The target, an HMA domain-containing protein from Bacteroidota: MMLLKFKTNIKCTGCIATITPELNGLKEVKHWEVDLASTDKVLTVEGENIQSSQVKDALKSVGYQAEEI

The starting binder, a nanobody: QVQLVETGGGLVQAGGSLRLSCAASGRTDSIYAYAWFRQAPGTEREFVALIMRLGTTKYADSVKGRFVISRDNDKNMAYLQMNSLKSEDTAIYYCGAGDLGVILPPVEESEFDYWGQGTQVTVSS

The two are predicted to dock like this:
Amino acid sequence: MMLLKFKTNIKCTGCIATITPELNGLKEVKHWEVDLASTDKVLTVEGENIQSSQVKDALKSVGYQAEEI
Amino acid sequence: QVQLVETGGGLVQAGGSLRLSCAASGRTDSIYAYAWFRQAPGTEREFVALIMRLGTTKYADSVKGRFVISRDNDKNMAYLQMNSLKSEDTAIYYCGAGDLGVILPPVEESEFDYWGQGTQVTVSS
């Protein structure tokens, strides 16, 4: 089980509704959580054999950016 | 159904320390976040700290650097270590739990579905 962290441009609860099916659709992802109170809008993802490119591509497909930190 | 029970409250002198515990029982696998709120007489319940499943935390500005929230998922416990206590910290402290994996600005009481009965913390000067 590994943790990845990303700074993102996710801004609001409506944004969460949009990204939820994309993140839940990644089989490698077990849990994820978002800190919208932080400046960097940090996404934390827990999973097995998960690559940062999978998360980045999933967010990009619905119009959001992520950079691993 | 989730039940929460706070323990560890009491009387402590200013500058002292106290550790609150929150024991969760029932359907604890649905708990994504634990939070502590507090309420002093004549005030509204205010946010103190939260911790999410993957370890993300947030603190109210008034307690940053003095309080530390933690959790033990195997024991279904959350903790609030309170250091450098001030008379302004006197309040009833409530443990809350919710299933939401998002920290919103601001953190609102309504984001948590389950609450304990509260434990009194009194800081004497």

The site centered on the target's strand from His31 to Asp35 and the following loop, Leu36 and Ala37. The binder's CDR1 and CDR2 gathered around target Glu33, while CDR3 paired with the target backbone and reached Thr13 and Ile16 on a helix.

All structures and binding verdicts here came from prediction, not measurement. Residues are numbered sequentially along each chain. Each step altered the working design, the best so far, and replacements were carried forward only where stated.

## Step 1: Val102 to Trp

Binder Val102, resting against target Ile16 and Leu36, became Trp. This likely made the binder much looser than the working design. No reliable complex emerged, perhaps because the indole was too large for the space.

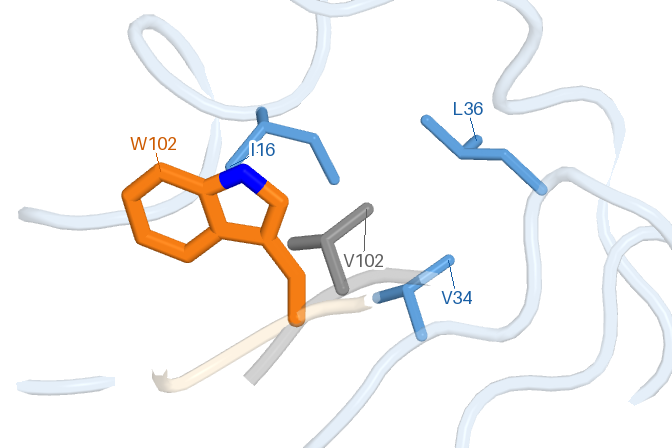
Val102 to Trp, with the old side chain gray, the new one orange, and target Ile16, Val34 and Leu36 blue. Throughout, dashed lines are the polar contacts of just the one model drawn; the description keeps to bonds found in a majority of the models.

## Step 2: Pro105 to Ser

Binder Pro105, touching target Leu36 and Ala37, became Ser. Versus the working design, the variant was probably the weaker binder. Serine touched only Ala37, and the loop may have missed proline's rigid, nonpolar ring.

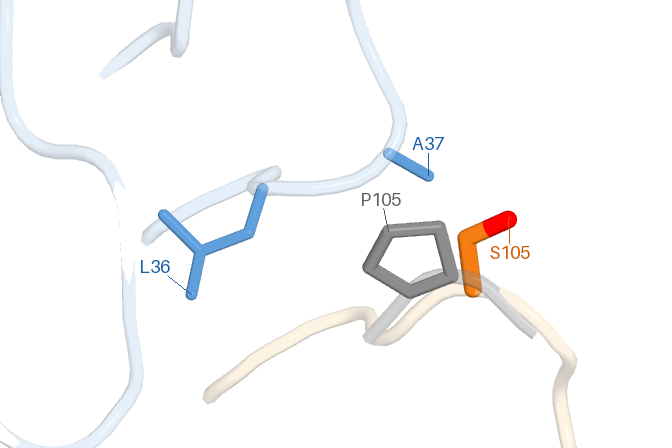
Pro105 to Ser beside target Leu36 and Ala37.

## Step 3: Met52 to Leu

Binder Met52, lying against target Glu33, became Leu. As a result, predicted affinity increased greatly, and Leu52 entered the working design. The contact was still with Glu33, so the contacts did not explain the gain; leucine may have filled the space with less flexibility.

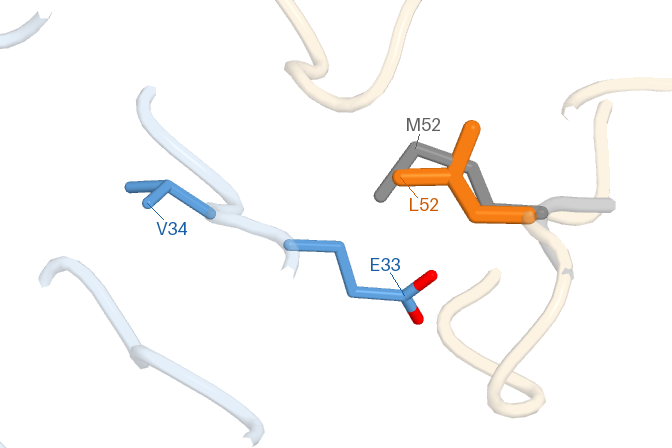
Met52 to Leu beside target Glu33 and Val34.

## Step 4: Gly101 to Met, Val102 to Leu

Binder Gly101, hydrogen-bonded to the backbone of target Val34, became Met, while Val102, against target Ile16 and Leu36, became Leu. Modelled affinity was lower than the working design's. Met101 kept the bond and reached target Trp32, while Leu102 exchanged Leu36 for Val34. That shift may have been costly, but neither replacement was tested alone.

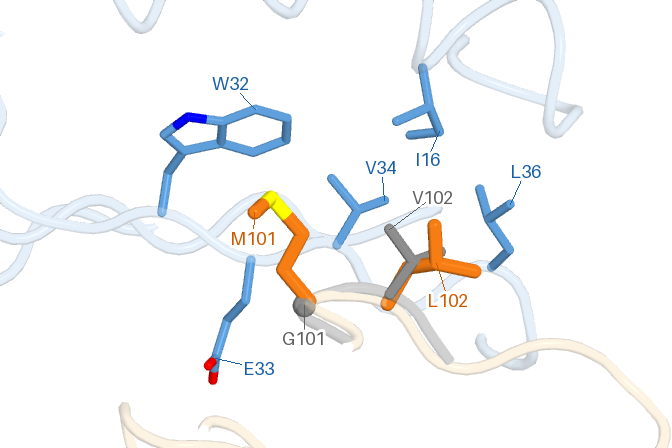
Gly101 to Met and Val102 to Leu near target Ile16, Trp32, Val34 and Leu36.

## Step 5: Leu52 to Arg

Binder Leu52, against target Glu33, became Arg. This likely made the binder far looser than the working design. Its placement became uncertain, suggesting that arginine's length outweighed any attraction to the glutamate.

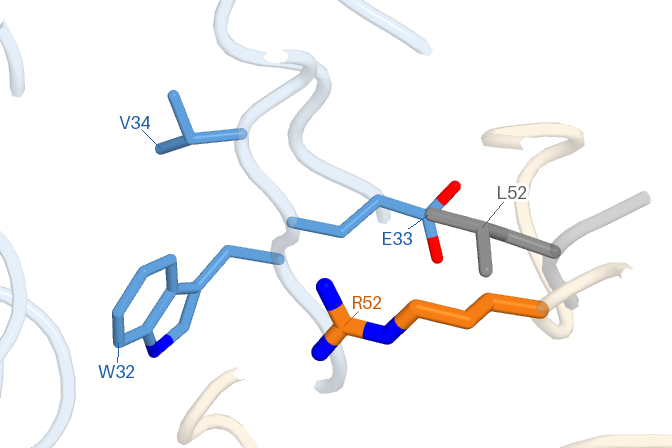
Leu52 to Arg near target Trp32, Glu33 and Val34.

## Step 6: Gly101 to Val

Binder Gly101, the backbone partner of target Val34, became Val. The variant probably bound about as well as the working design. Valine kept the bond and touched target Trp32, binder Val102 reached target Val34, and Leu104 took over Pro105's contact with target Leu36. There was apparently room for a side chain, but little reward.

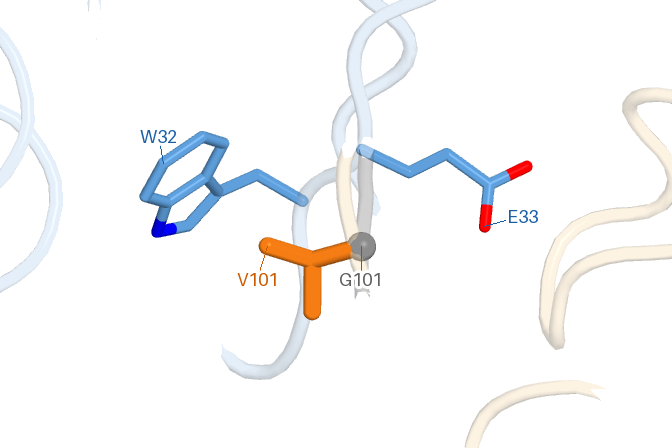
Gly101 to Val beside target Trp32 and Glu33.

## Step 7: Tyr32 to Thr

Binder Tyr32, hydrogen-bonded to target Glu33 and the backbone of Trp32, became Thr. Predicted affinity consequently decreased. Threonine made no lasting target contact, presumably being too short, and target Leu36 again passed from binder Pro105 to Leu104.

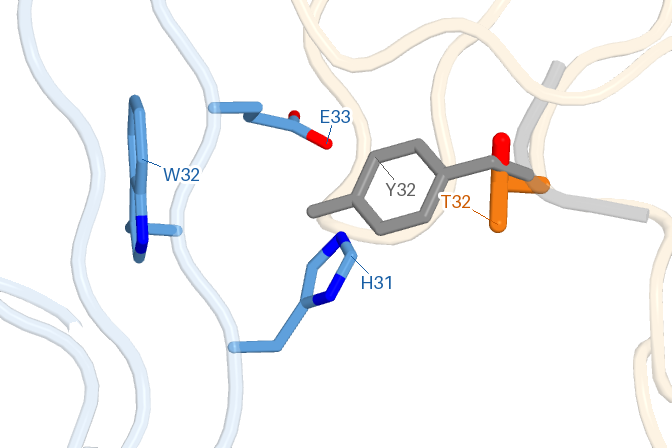
Tyr32 to Thr near target His31, Trp32 and Glu33.

## Step 8: Pro105 to Arg

Binder Pro105, against target Leu36 and Ala37, became Arg. Computed affinity was far below the working design's. Arginine lost Leu36 but hydrogen-bonded to the Ala37 backbone, apparently poor compensation for a compact ring that restrained the loop.

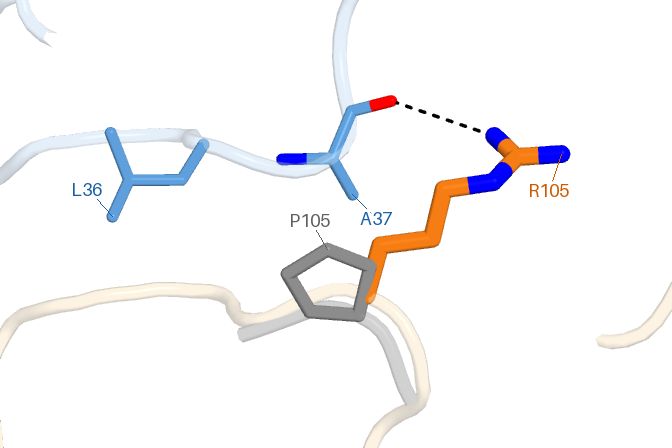
Pro105 to Arg beside target Leu36 and Ala37.

## Step 9: Leu54 to Glu

Binder Leu54, nestled among target Leu3, His31 through Glu33, and Thr44 through Glu46, became Glu. This likely gave a much looser binder than the working design. No dependable binding mode was found, plausibly because a carboxylate was unwelcome in a partly nonpolar patch flanked by glutamates.

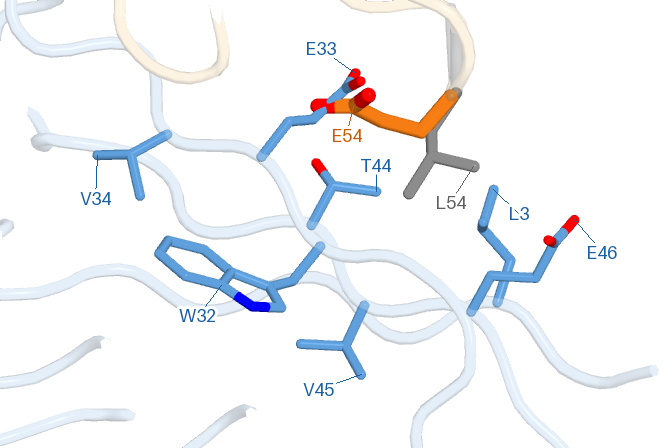
Leu54 to Glu, overlaid on the earlier pose, near target Leu3, Glu33, Thr44 and Glu46.

## Step 10: Leu54 to Ile, Ile103 to Leu

Binder Leu54, in that same patch, became Ile. Ile103, which touched target Asp35 and shared backbone hydrogen bonds with Val34, Leu36 and Ala37, became Leu. Versus the working design, the variant was probably much the weaker binder, and it could not be placed reliably. Both replacements only moved a branch, suggesting that shape mattered at one or both positions.

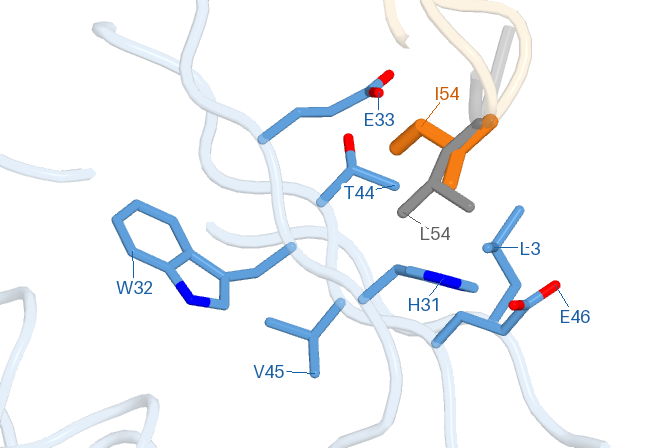
Leu54 to Ile, overlaid on the earlier pose, near target Leu3, His31, Glu33 and Val45.

## Step 11: Tyr32 to Leu, Ile103 to Arg

Binder Tyr32, bonded to target Trp32 and Glu33, became Leu, and Ile103, lying along target Val34 through Ala37, became Arg. As a result, predicted affinity fell sharply. The complex was left uncertain; the lost hydroxyl, the long charged side chain, or both could have been responsible.

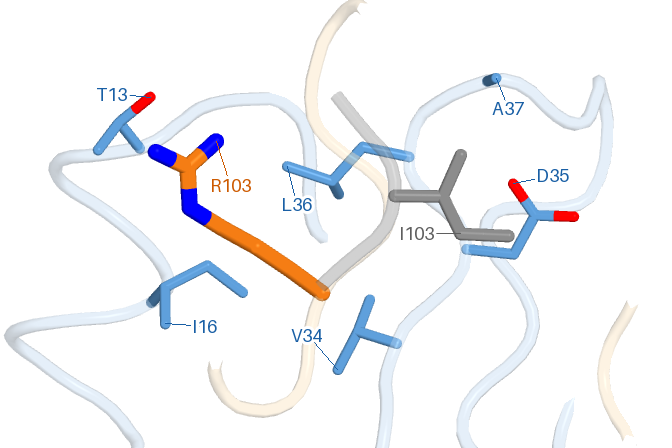
Ile103 to Arg, overlaid on the earlier pose, near target Val34 through Ala37.

## Step 12: Leu52 to Phe

Binder Leu52, against target Glu33, became Phe. Expected affinity was far lower than the working design's, and no convincing arrangement emerged. Together with the arginine result, this suggested a space that took leucine or methionine but nothing bulkier.

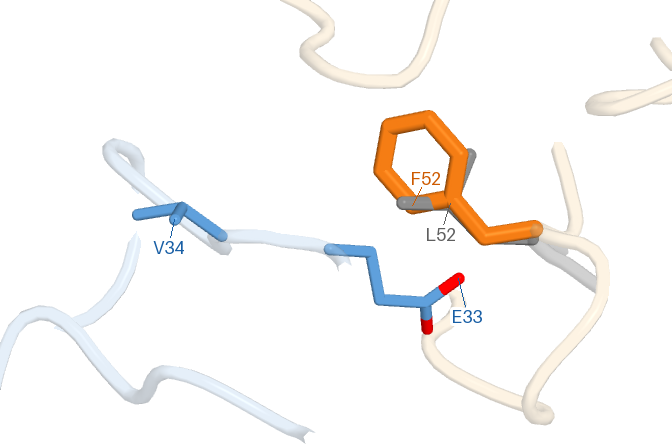
Leu52 to Phe beside target Glu33 and Val34.

## Step 13: Gly101 to Ala

Binder Gly101, paired with target Val34, became Ala. This likely left the binder neither tighter nor looser than the working design. Alanine kept the backbone bond and touched target Glu33, while binder Val102 reached target Val34. These additions apparently contributed little.

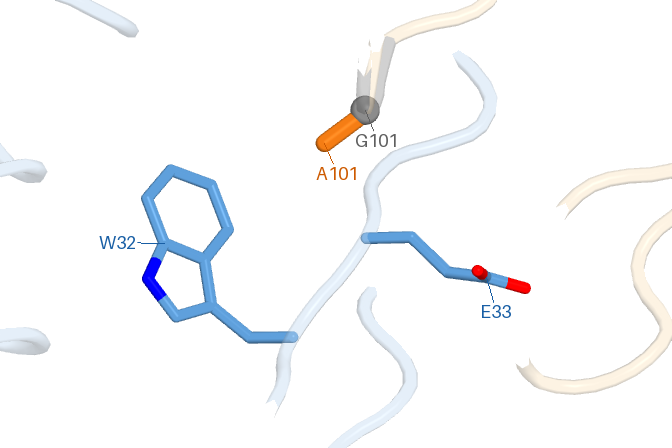
Gly101 to Ala beside target Trp32 and Glu33.

## Step 14: Gly101 to Ile, Ile103 to Val

Binder Gly101, paired with target Val34, became Ile, and Ile103, along target Val34 through Ala37, became Val. The variant was probably a stronger binder than the working design, and both replacements were kept. Their earlier contacts persisted, and Ile101 added target Trp32. Binder Tyr32 reached target His31, the Gly55 backbone bonded to target Glu33, and Leu104 replaced Pro105 against target Leu36. The loops may have settled more closely, though neither replacement could be credited alone.

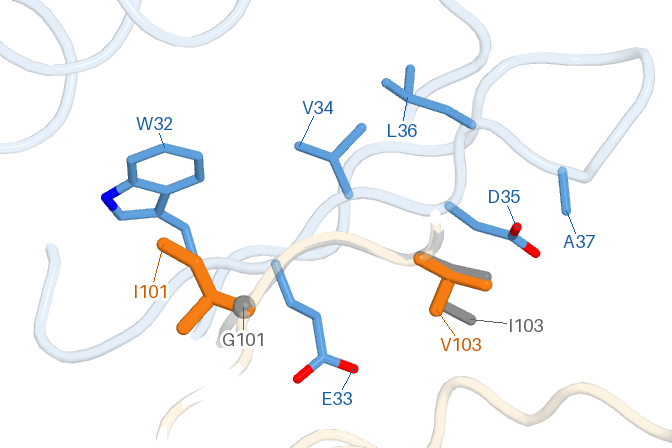
Gly101 to Ile and Ile103 to Val along target Trp32 through Ala37.

## Step 15: Leu104 to Trp

Binder Leu104, now against target Leu36, became Trp. Predicted affinity held about level. Tryptophan kept that contact and spread over target Lys11, Cys12 and Thr13, perhaps too peripheral a surface to repay covering.

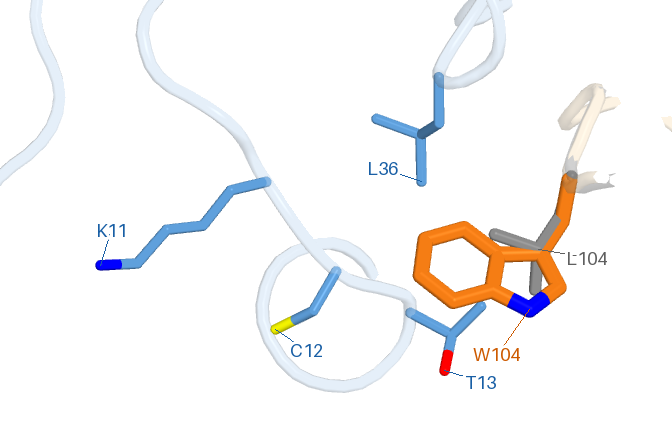
Leu104 to Trp near target Lys11, Cys12, Thr13 and Leu36.

## Step 16: Pro106 to Glu

Binder Pro106, which had no persistent target contact, became Glu. Modelled affinity was higher than the working design's, and Glu106 was kept. It too stayed clear of the target, and binder Leu104 lost target Leu36, so the contacts offered no explanation. Altered loop flexibility or charge may have helped.

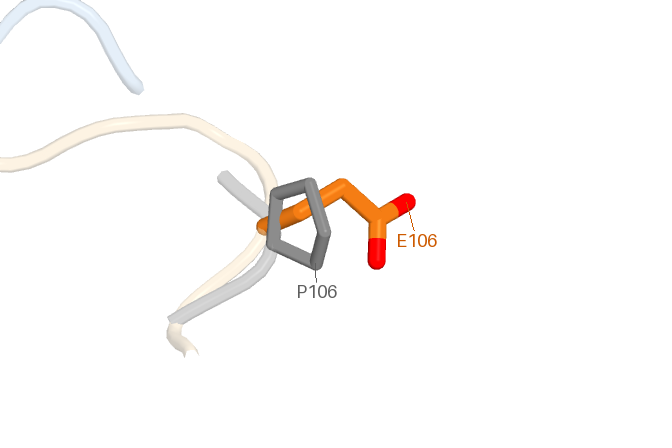
Pro106 to Glu, with no target residue near enough to draw.

## Step 17: Arg53 to Tyr, Val103 to Trp

Binder Arg53, hydrogen-bonded to target His31 and through its backbone to Glu33, became Tyr. Val103, along target Val34 through Ala37, became Trp. Together these likely made the binder far looser than the working design. No trustworthy complex resulted. Tryptophan may have crowded the backbone pairing, or tyrosine may have broken the His31 bond.

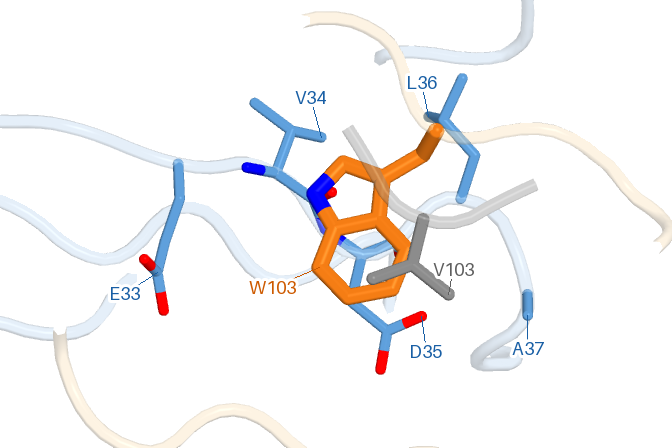
Val103 to Trp, overlaid on the earlier pose, near target Glu33 through Ala37.

## The final design

The best design came from step 16. It carried Leu52, Ile101, Val103 and Glu106, and was predicted to bind far more strongly than the starting binder.

Its sequence: QVQLVETGGGLVQAGGSLRLSCAASGRTDSIYAYAWFRQAPGTEREFVALILRLGTTKYADSVKGRFVISRDNDKNMAYLQMNSLKSEDTAIYYCGAGDLIVVLPEVEESEFDYWGQGTQVTVSS

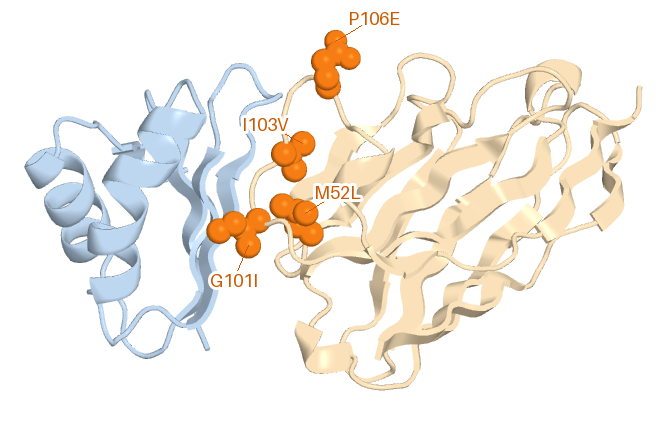
The final complex, with the target pale blue, the binder pale orange, and side chains changed from the start as orange spheres.

## What the target wanted

The predictions favored a binder that surrounded target Glu33 and paired with the backbone just beyond it. Binder Tyr32, Thr56 and the backbone of residues 53 through 56 supplied hydrogen bonds to that glutamate, while Arg53 held target His31 and Leu54 made the broadest packing contact. Position 52 did best with leucine, a nonpolar residue of moderate size.

In CDR3, binder positions 101 and 103 carried the backbone pairing and did best as Ile and Val together, with a compact Val102 between them. Proline was preferred at 105 and glutamate at 106, the latter without direct contact. Extra bulk at 104 brought no predicted gain.

The predictions argued against large side chains at 52 or 102, an acid at 54, a short residue at 32, and loss of the proline at 105. Variants with Leu, Arg or Trp at 103 also fared badly, although each carried a second replacement. Overall, side chains that fitted the available space appeared to matter more than added contacts.